# Refining a nanobody against an Actinomycetes VOC family protein

The target is a VOC family protein from Actinomycetes, possibly a single domain of it: MTAYVDNITVDCADPWALAQFWTEVTGRPVGEDDQPGDPEIGITLDSGVTLLFIAVPEPKAGKNRLHLCLTPDNGTRDEEVERLLGLGATLHSDHRREDGSGWAVLQDPEGNEFCVLRSKAEKA

The starting nanobody is: QVQLVESGGGLVQPGGSLRLSCAASGREFDSFDQYSMAWFRQAPGQGLEAVATIMIAYDYIYYADSVKGRFTISRDNSKNTLYLQMNSLRAEDTAVYYCAASIFFPGRRRYWGQGTLVTVSS

Structure prediction before any mutation:
Amino acid sequence: MTAYVDNITVDCADPWALAQFWTEVTGRPVGEDDQPGDPEIGITLDSGVTLLFIAVPEPKAGKNRLHLCLTPDNGTRDEEVERLLGLGATLHSDHRREDGSGWAVLQDPEGNEFCVLRSKAEKA
Amino acid sequence: QVQLVESGGGLVQPGGSLRLSCAASGREFDSFDQYSMAWFRQAPGQGLEAVATIMIAYDYIYYADSVKGRFTISRDNSKNTLYLQMNSLRAEDTAVYYCAASIFFPGRRRYWGQGTLVTVSS
């Protein structure tokens, strides 16, 4: 017998605000019963995995040792990067190459690193 | 599947105290300690406000800034009961108080009680 990933928990300062960013990234809503000010906010992805944002008093201290890697469903990697920067992400490091390969590392509004890869169409 | 029943509300003068109780039950309710348990409140004309939560992750307890130092959330797992001790009550604490239980398996679900009214008035 093995296990499966049920939740990916993100410790944060402001679960509601951070979850709003990730609703825009994923296209999935927060839970119907979740409210502004809740210390626990969830986003259930199409896979069934829940991104769970929970309030903790400790601030982030250093680089995350786990990060999400995103493949845009539509458009291009660079369009998705620009869209996310407009939503409050910041560019952490840029590994995009002149031939169009590579990825960008962004941070969400609370400084969590994540990657934006080439879209499915760009890899085709 | 989970039923939550609040009690202990009523009329109290400013500076007074009340203790709210929330009894959990249900045919499929196996263990009270597998839930994150919370109190919410709704003042007249206002939205819901999270007051206090015993979060199952890391066993953290969250309090809204407006109640820190005055309210204490606790649970008695042997009685499947959640409590909210409210001290130094103020007029702005007047609200319907709701108990809530949250579980993450399968998926995130939340159950609500029907509420108990607390009125803080001279």

The site combines an acidic stretch of the target (D33, D34, D38 and E40, alongside P39) with strands bearing polar N7, T9 and T50 and hydrophobic L52 and I54. Residues are numbered sequentially along each chain, not by an antibody scheme. Every structure and every effect on binding described here is computed rather than measured.

Each trial alters the reference, meaning the best design so far, and is compared with it.

## Trial 1

Changing F to G at position 105 and R to Y at position 108, both in CDR3, gives a design predicted to bind worse. In the reference, binder F105 rests against target D6, and binder R108 forms a salt bridge with target D34. The variant cannot be placed reliably, so its contacts offer no explanation.

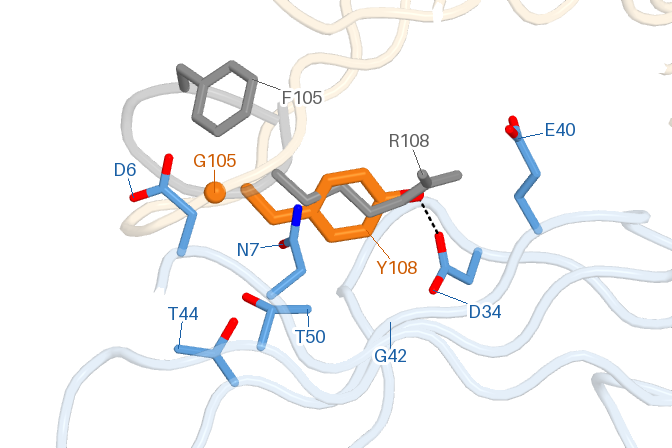
F to G at position 105 and R to Y at position 108, with old side chains gray, new ones orange, and target residues, including D6, D34 and E40, blue. Each close-up shows one of several predicted models, with close polar atoms joined by dashes; the text follows the consensus of the predictions, so the two can differ.

## Trial 2

With T to E at position 53 and A to V at position 57, in CDR2, the design scores far below the reference. Binder T53 originally lies against target P39, while binder A57 only grazes target I54. No dependable model emerges, though a new carboxylate might be repelled by the acidic stretch.

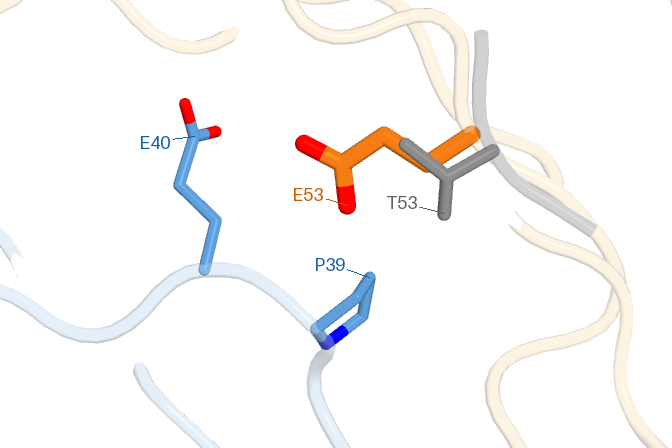
T to E at position 53, beside target P39 and E40.

## Trial 3

On its own, R to Y at position 108 is predicted to destabilize the complex. Besides pairing with target D34, the arginine hydrogen bonds to the backbone of target E40. Losing its charge may be costly in this setting, but the variant's placement is uncertain. The starting design remains the reference.

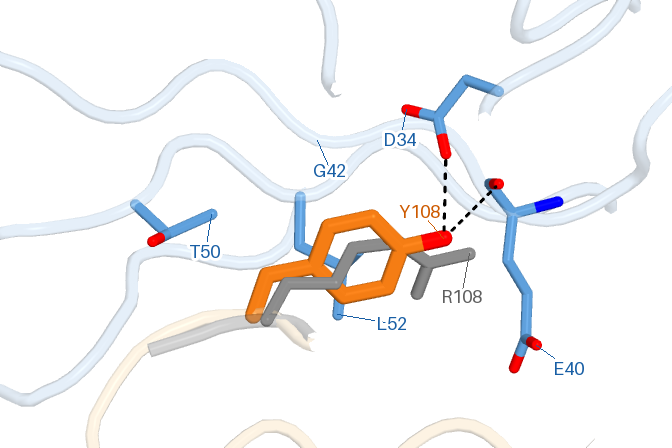
R to Y at position 108, with target D34, E40 and L52.

## Trial 4

Changing M to F at position 55, in CDR2, is predicted to stabilize the complex. The ring keeps methionine's contacts with target P39 and E40 and also reaches target I54, suggesting that it fills this partly hydrophobic patch better. Binder Y35 settles against target E40, L52 and I54, while binder T53 leaves target P39 and binder Y58 leaves target D11. F55 is carried forward.

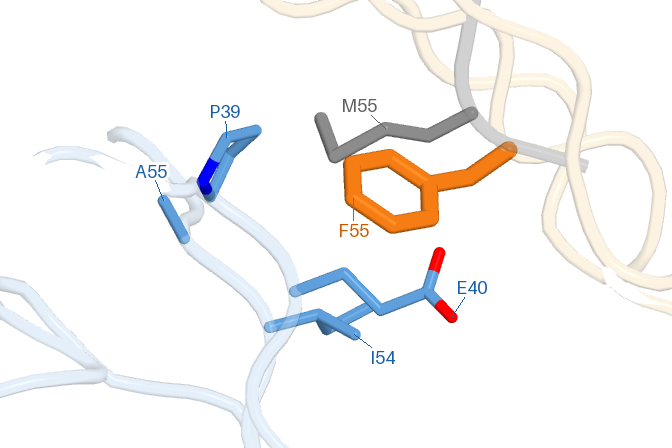
M to F at position 55, with target P39, E40 and I54.

## Trial 5

The pair F to H at position 55 and Y to N at position 60 scores far below the reference. Binder Y60 had covered target V56 and P57 and hydrogen bonded to the backbone of target A55. Both changes reduce the hydrophobic surface of CDR2, a plausible cause, but there is no trustworthy structure to confirm it.

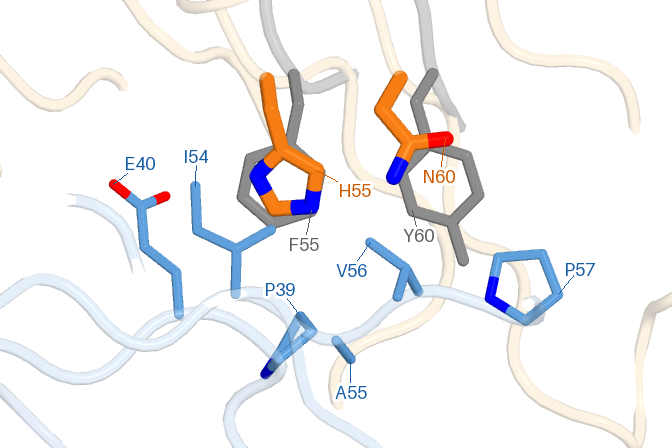
F to H at position 55 and Y to N at position 60, with target P39, I54, V56 and P57.

## Trial 6

Combining Y to R at position 35, in CDR1, with Y to K at position 58, in CDR2, leaves predicted binding about the same. Binder R35 gives up tyrosine's contacts with target E40 and I54 but hydrogen bonds to target N7. Binder K58 trades a hydrogen bond to target T9 for a salt bridge with target D11. Gains and losses may cancel, and neither change is kept.

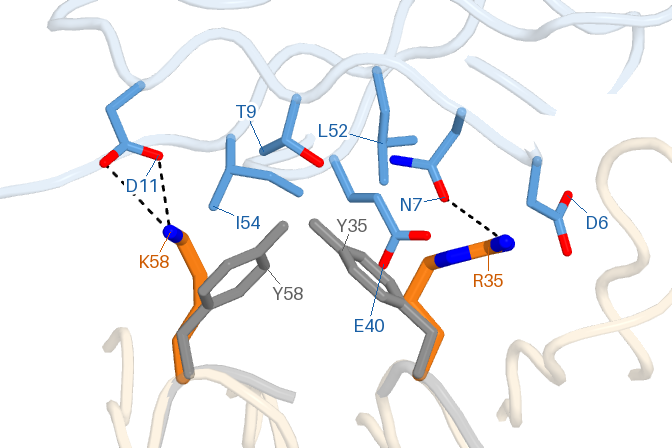
Y to R at position 35 and Y to K at position 58, with target N7, T9, D11 and I54.

## Trial 7

Made alongside F55, R to Y at position 108 scores below the reference. The tyrosine touches target T50 and L52 and hydrogen bonds to target E40, but arginine's salt bridges to target D34 and E40 vanish. As placed here, the ring apparently does not repay that loss.

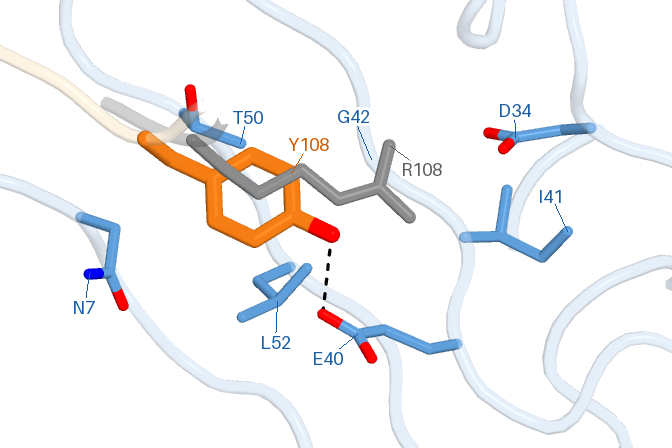
R to Y at position 108, among target D34, E40, T50 and L52.

## Trial 8

A design with A to R at position 57 and Y to Q at position 58 is predicted to bind better. Binder R57 just brushes target N7, where alanine had no lasting contact, and binder Q58 retains the hydrogen bond to target T9 and the contact with target I54. The contacts do not explain the gain, although extra positive charge may suit an acidic target. Both changes enter the reference.

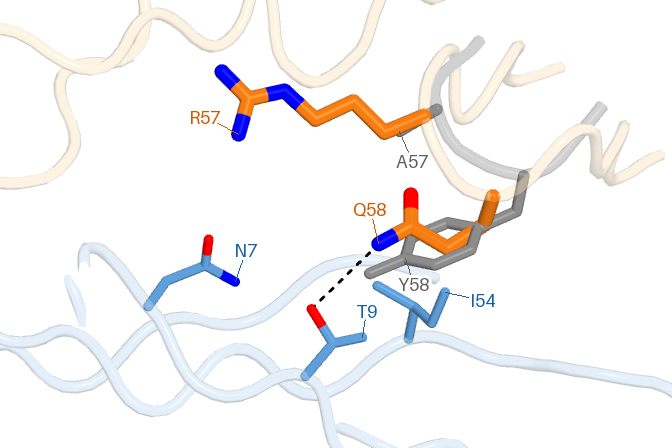
A to R at position 57 and Y to Q at position 58, with target N7, T9 and I54.

## Trial 9

Together, Y to L at position 62 and S to H at position 102 are predicted to destabilize the complex greatly. In CDR2, L62 still meets target A55 but no longer reaches target P39. In CDR3, H102 presses against target E40 without serine's hydrogen bond, and binder R110 loses its salt bridge to that glutamate. Either change could be responsible.

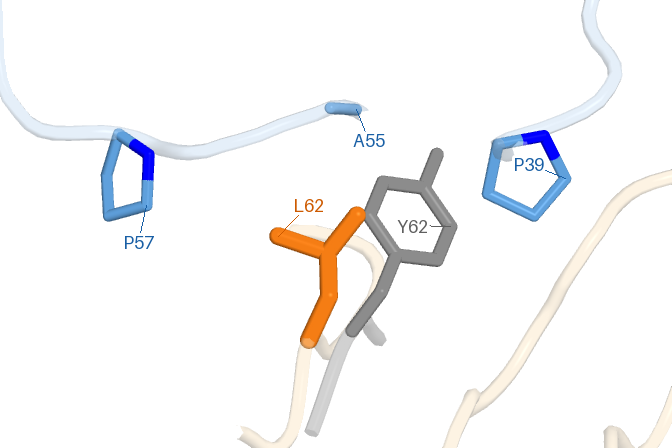
Y to L at position 62, with target P39, A55 and P57.

## Trial 10

With R to K at position 110, in CDR3, the nanobody is predicted to bind worse. Arginine bridges target D34, D38 and E40, whereas lysine pairs only with D34. The charge is the same, so the likely difference is shape: a broad guanidinium group can engage several carboxylates more readily than an amine can.

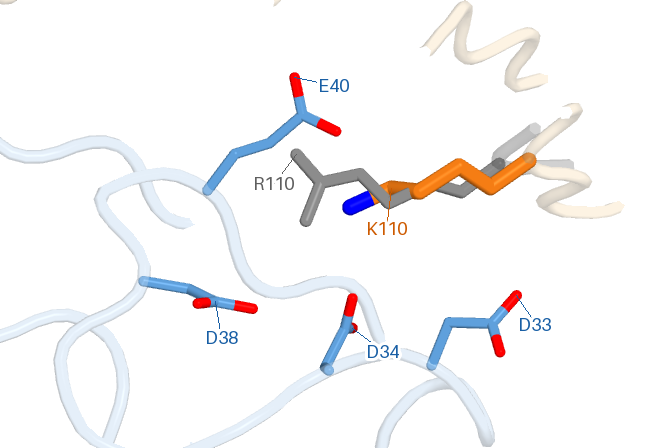
R to K at position 110, with target D33, D34, D38 and E40.

## Trial 11

Changing S to H at position 102 and F to H at position 104 yields a design that scores far below the reference. Binder H104 extends its reach from target N7 to T50 and L52. However, target E40 again loses its hydrogen bond from binder position 102 and its salt bridge with binder R110. The repetition casts suspicion on H102, without isolating it.

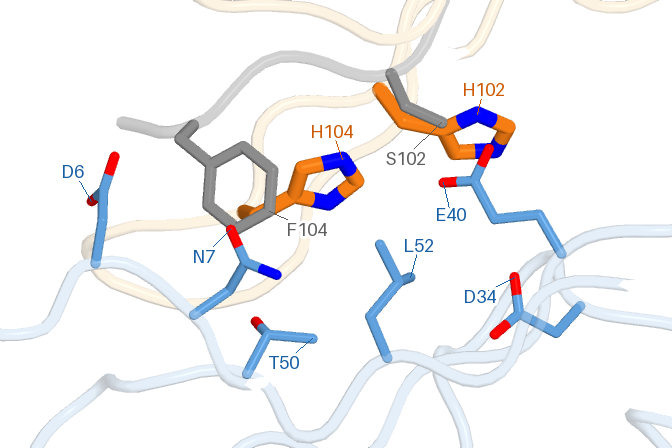
S to H at position 102 and F to H at position 104, with target N7, E40, T50 and L52.

## Trial 12

The single change F to K at position 55 is predicted to destabilize the complex severely. No reliable arrangement is found for the variant. The ring's contacts with target P39, E40 and I54 probably depend on nonpolar bulk, which a positive charge cannot replace even beside a glutamate.

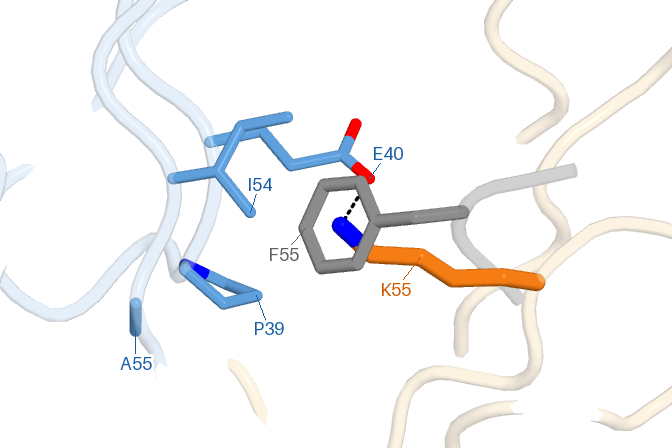
F to K at position 55, near target P39, E40 and I54.

## Trial 13

A variant with Y to L at position 35 and F to Y at position 55 is predicted to bind much worse. Binder L35 loses tyrosine's contacts with target E40, L52 and I54 and only skims target N7. Binder Y55 keeps the ring's contacts and adds a hydrogen bond to the backbone of target P39. Lost packing or the cost of burying a hydroxyl could outweigh that bond.

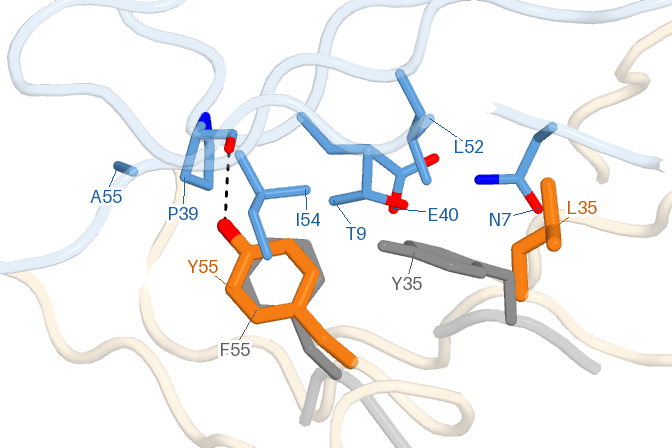
Y to L at position 35 and F to Y at position 55, with target P39, E40, L52 and I54.

## Trial 14

Pairing F to V at position 104 with R to Y at position 108 scores above the reference. Binder V104 keeps the contact with target N7, adds target T50 and L52, and hydrogen bonds to T50 through its backbone. Binder Y108 gives up the salt bridges but nestles among target G31, D34, E40, I41, G42, T50 and L52. It hydrogen bonds to target D34 and, through its backbone, to target T44 and T50.

Since Y108 alone scored lower in earlier references, the smaller valine may let CDR3 seat the ring more fully, though R57 and Q58 are also new since then. Both changes are carried forward.

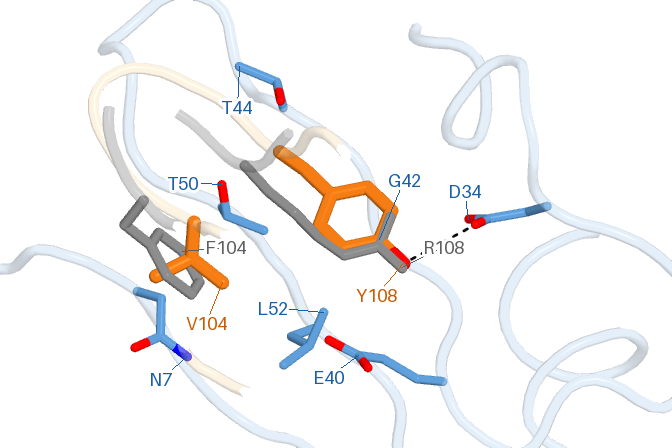
F to V at position 104 and R to Y at position 108, with target N7, D34, T44, T50 and L52.

## Trial 15

With Y to R at position 35 and V to Y at position 104, the design is predicted to bind far worse. Binder R35 hydrogen bonds to target N7 instead of T9. Binder Y104 abandons valine's strand contacts for target D6, while binder R57 and F105 lose their hold on that aspartate. The larger ring may be displacing them.

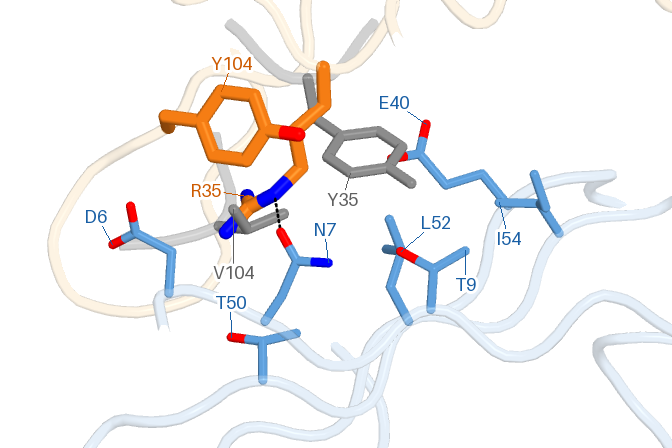
Y to R at position 35 and V to Y at position 104, with target D6, N7, T9 and T50.

## Trial 16

In CDR1, Y to N at position 35 and S to G at position 36 are predicted to destabilize the complex strongly. Binder N35 gains a hydrogen bond to target E40, but binder G36 loses the one serine made. Tyrosine's contacts with target N7, T9 and L52 also disappear, and glycine may loosen the loop.

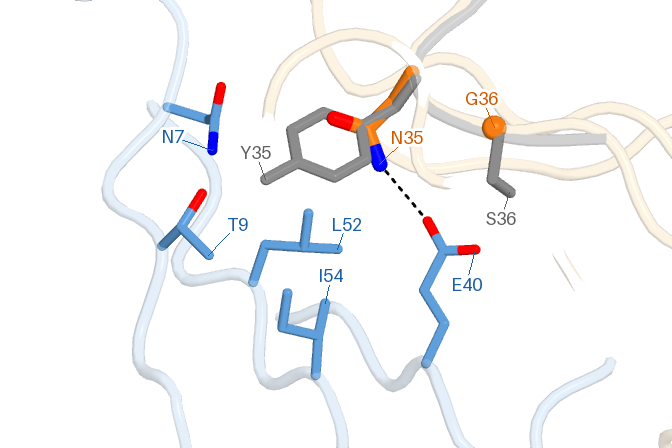
Y to N at position 35 and S to G at position 36, with target N7, T9, E40 and L52.

## Trial 17

The combination of P to D at position 106 and Y to F at position 108 scores far below the reference. Binder D106 loses proline's faint contacts with target T44 and G48. Lacking the hydroxyl, binder F108 cannot hydrogen bond to target D34, and it covers less of the surface. Exchanging a rigid proline for an acid may also contribute.

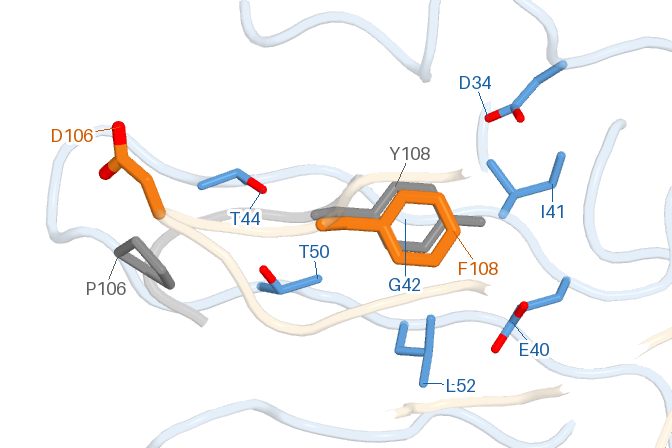
P to D at position 106 and Y to F at position 108, with target D34, E40, T44 and T50.

## Trial 18

Changing F to Y at position 55 and R to M at position 57 gives a nanobody predicted to bind much worse. Binder Y55 hydrogen bonds to the backbone of target P39 but no longer packs against it. Binder M57 makes no lasting contact, whereas R57 in the current reference pairs with target D6. Both losses may matter, and the reference stands.

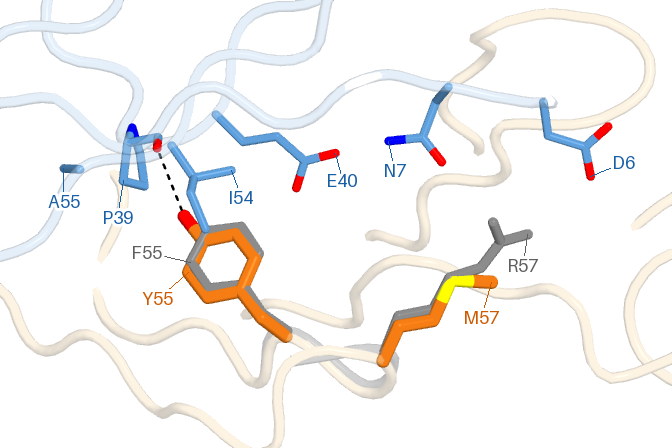
F to Y at position 55 and R to M at position 57, with target D6, P39, E40 and I54.

## The resulting design

The best design is that of trial 14: QVQLVESGGGLVQPGGSLRLSCAASGREFDSFDQYSMAWFRQAPGQGLEAVATIFIRQDYIYYADSVKGRFTISRDNSKNTLYLQMNSLRAEDTAVYYCAASIVFPGYRRYWGQGTLVTVSS

It carries M to F at position 55, A to R at position 57, Y to Q at position 58, F to V at position 104 and R to Y at position 108. It is predicted to bind far better than the start, with moderate confidence in the modelled interface.

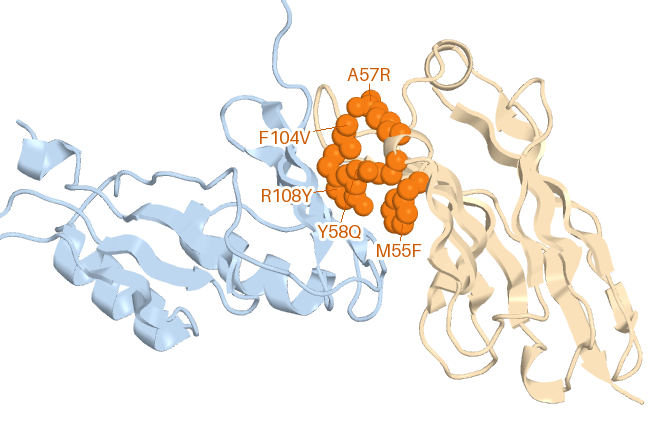
The whole final complex, with the target pale blue, the binder pale orange and side chains that differ from the start as orange spheres.

## What this target wants from a binder

The predictions favor a nonpolar aromatic ring at binder position 55, against target P39 and I54. They also support keeping binder Y35, Y60 and Y62 on the neighbouring surface, although these were only changed in pairs, and R35 was tolerated alongside K58.

At the acidic stretch, they favor arginine over lysine at binder position 110, and small hydroxyl side chains at binder positions 36 and 102 to hydrogen bond with target E40. Binder R57 and Q58 are favored as a pair, near target D6 and I54. So are compact V104 and aromatic Y108, which lay CDR3 along target T44, T50 and L52.

The predictions disfavor lysine at position 55 and, in the designs tried, Y108 without V104. Paired changes also caution against polar rings at 55, histidine at 102, tyrosine at 104, shorter side chains at 35, and acids at 53 or 106.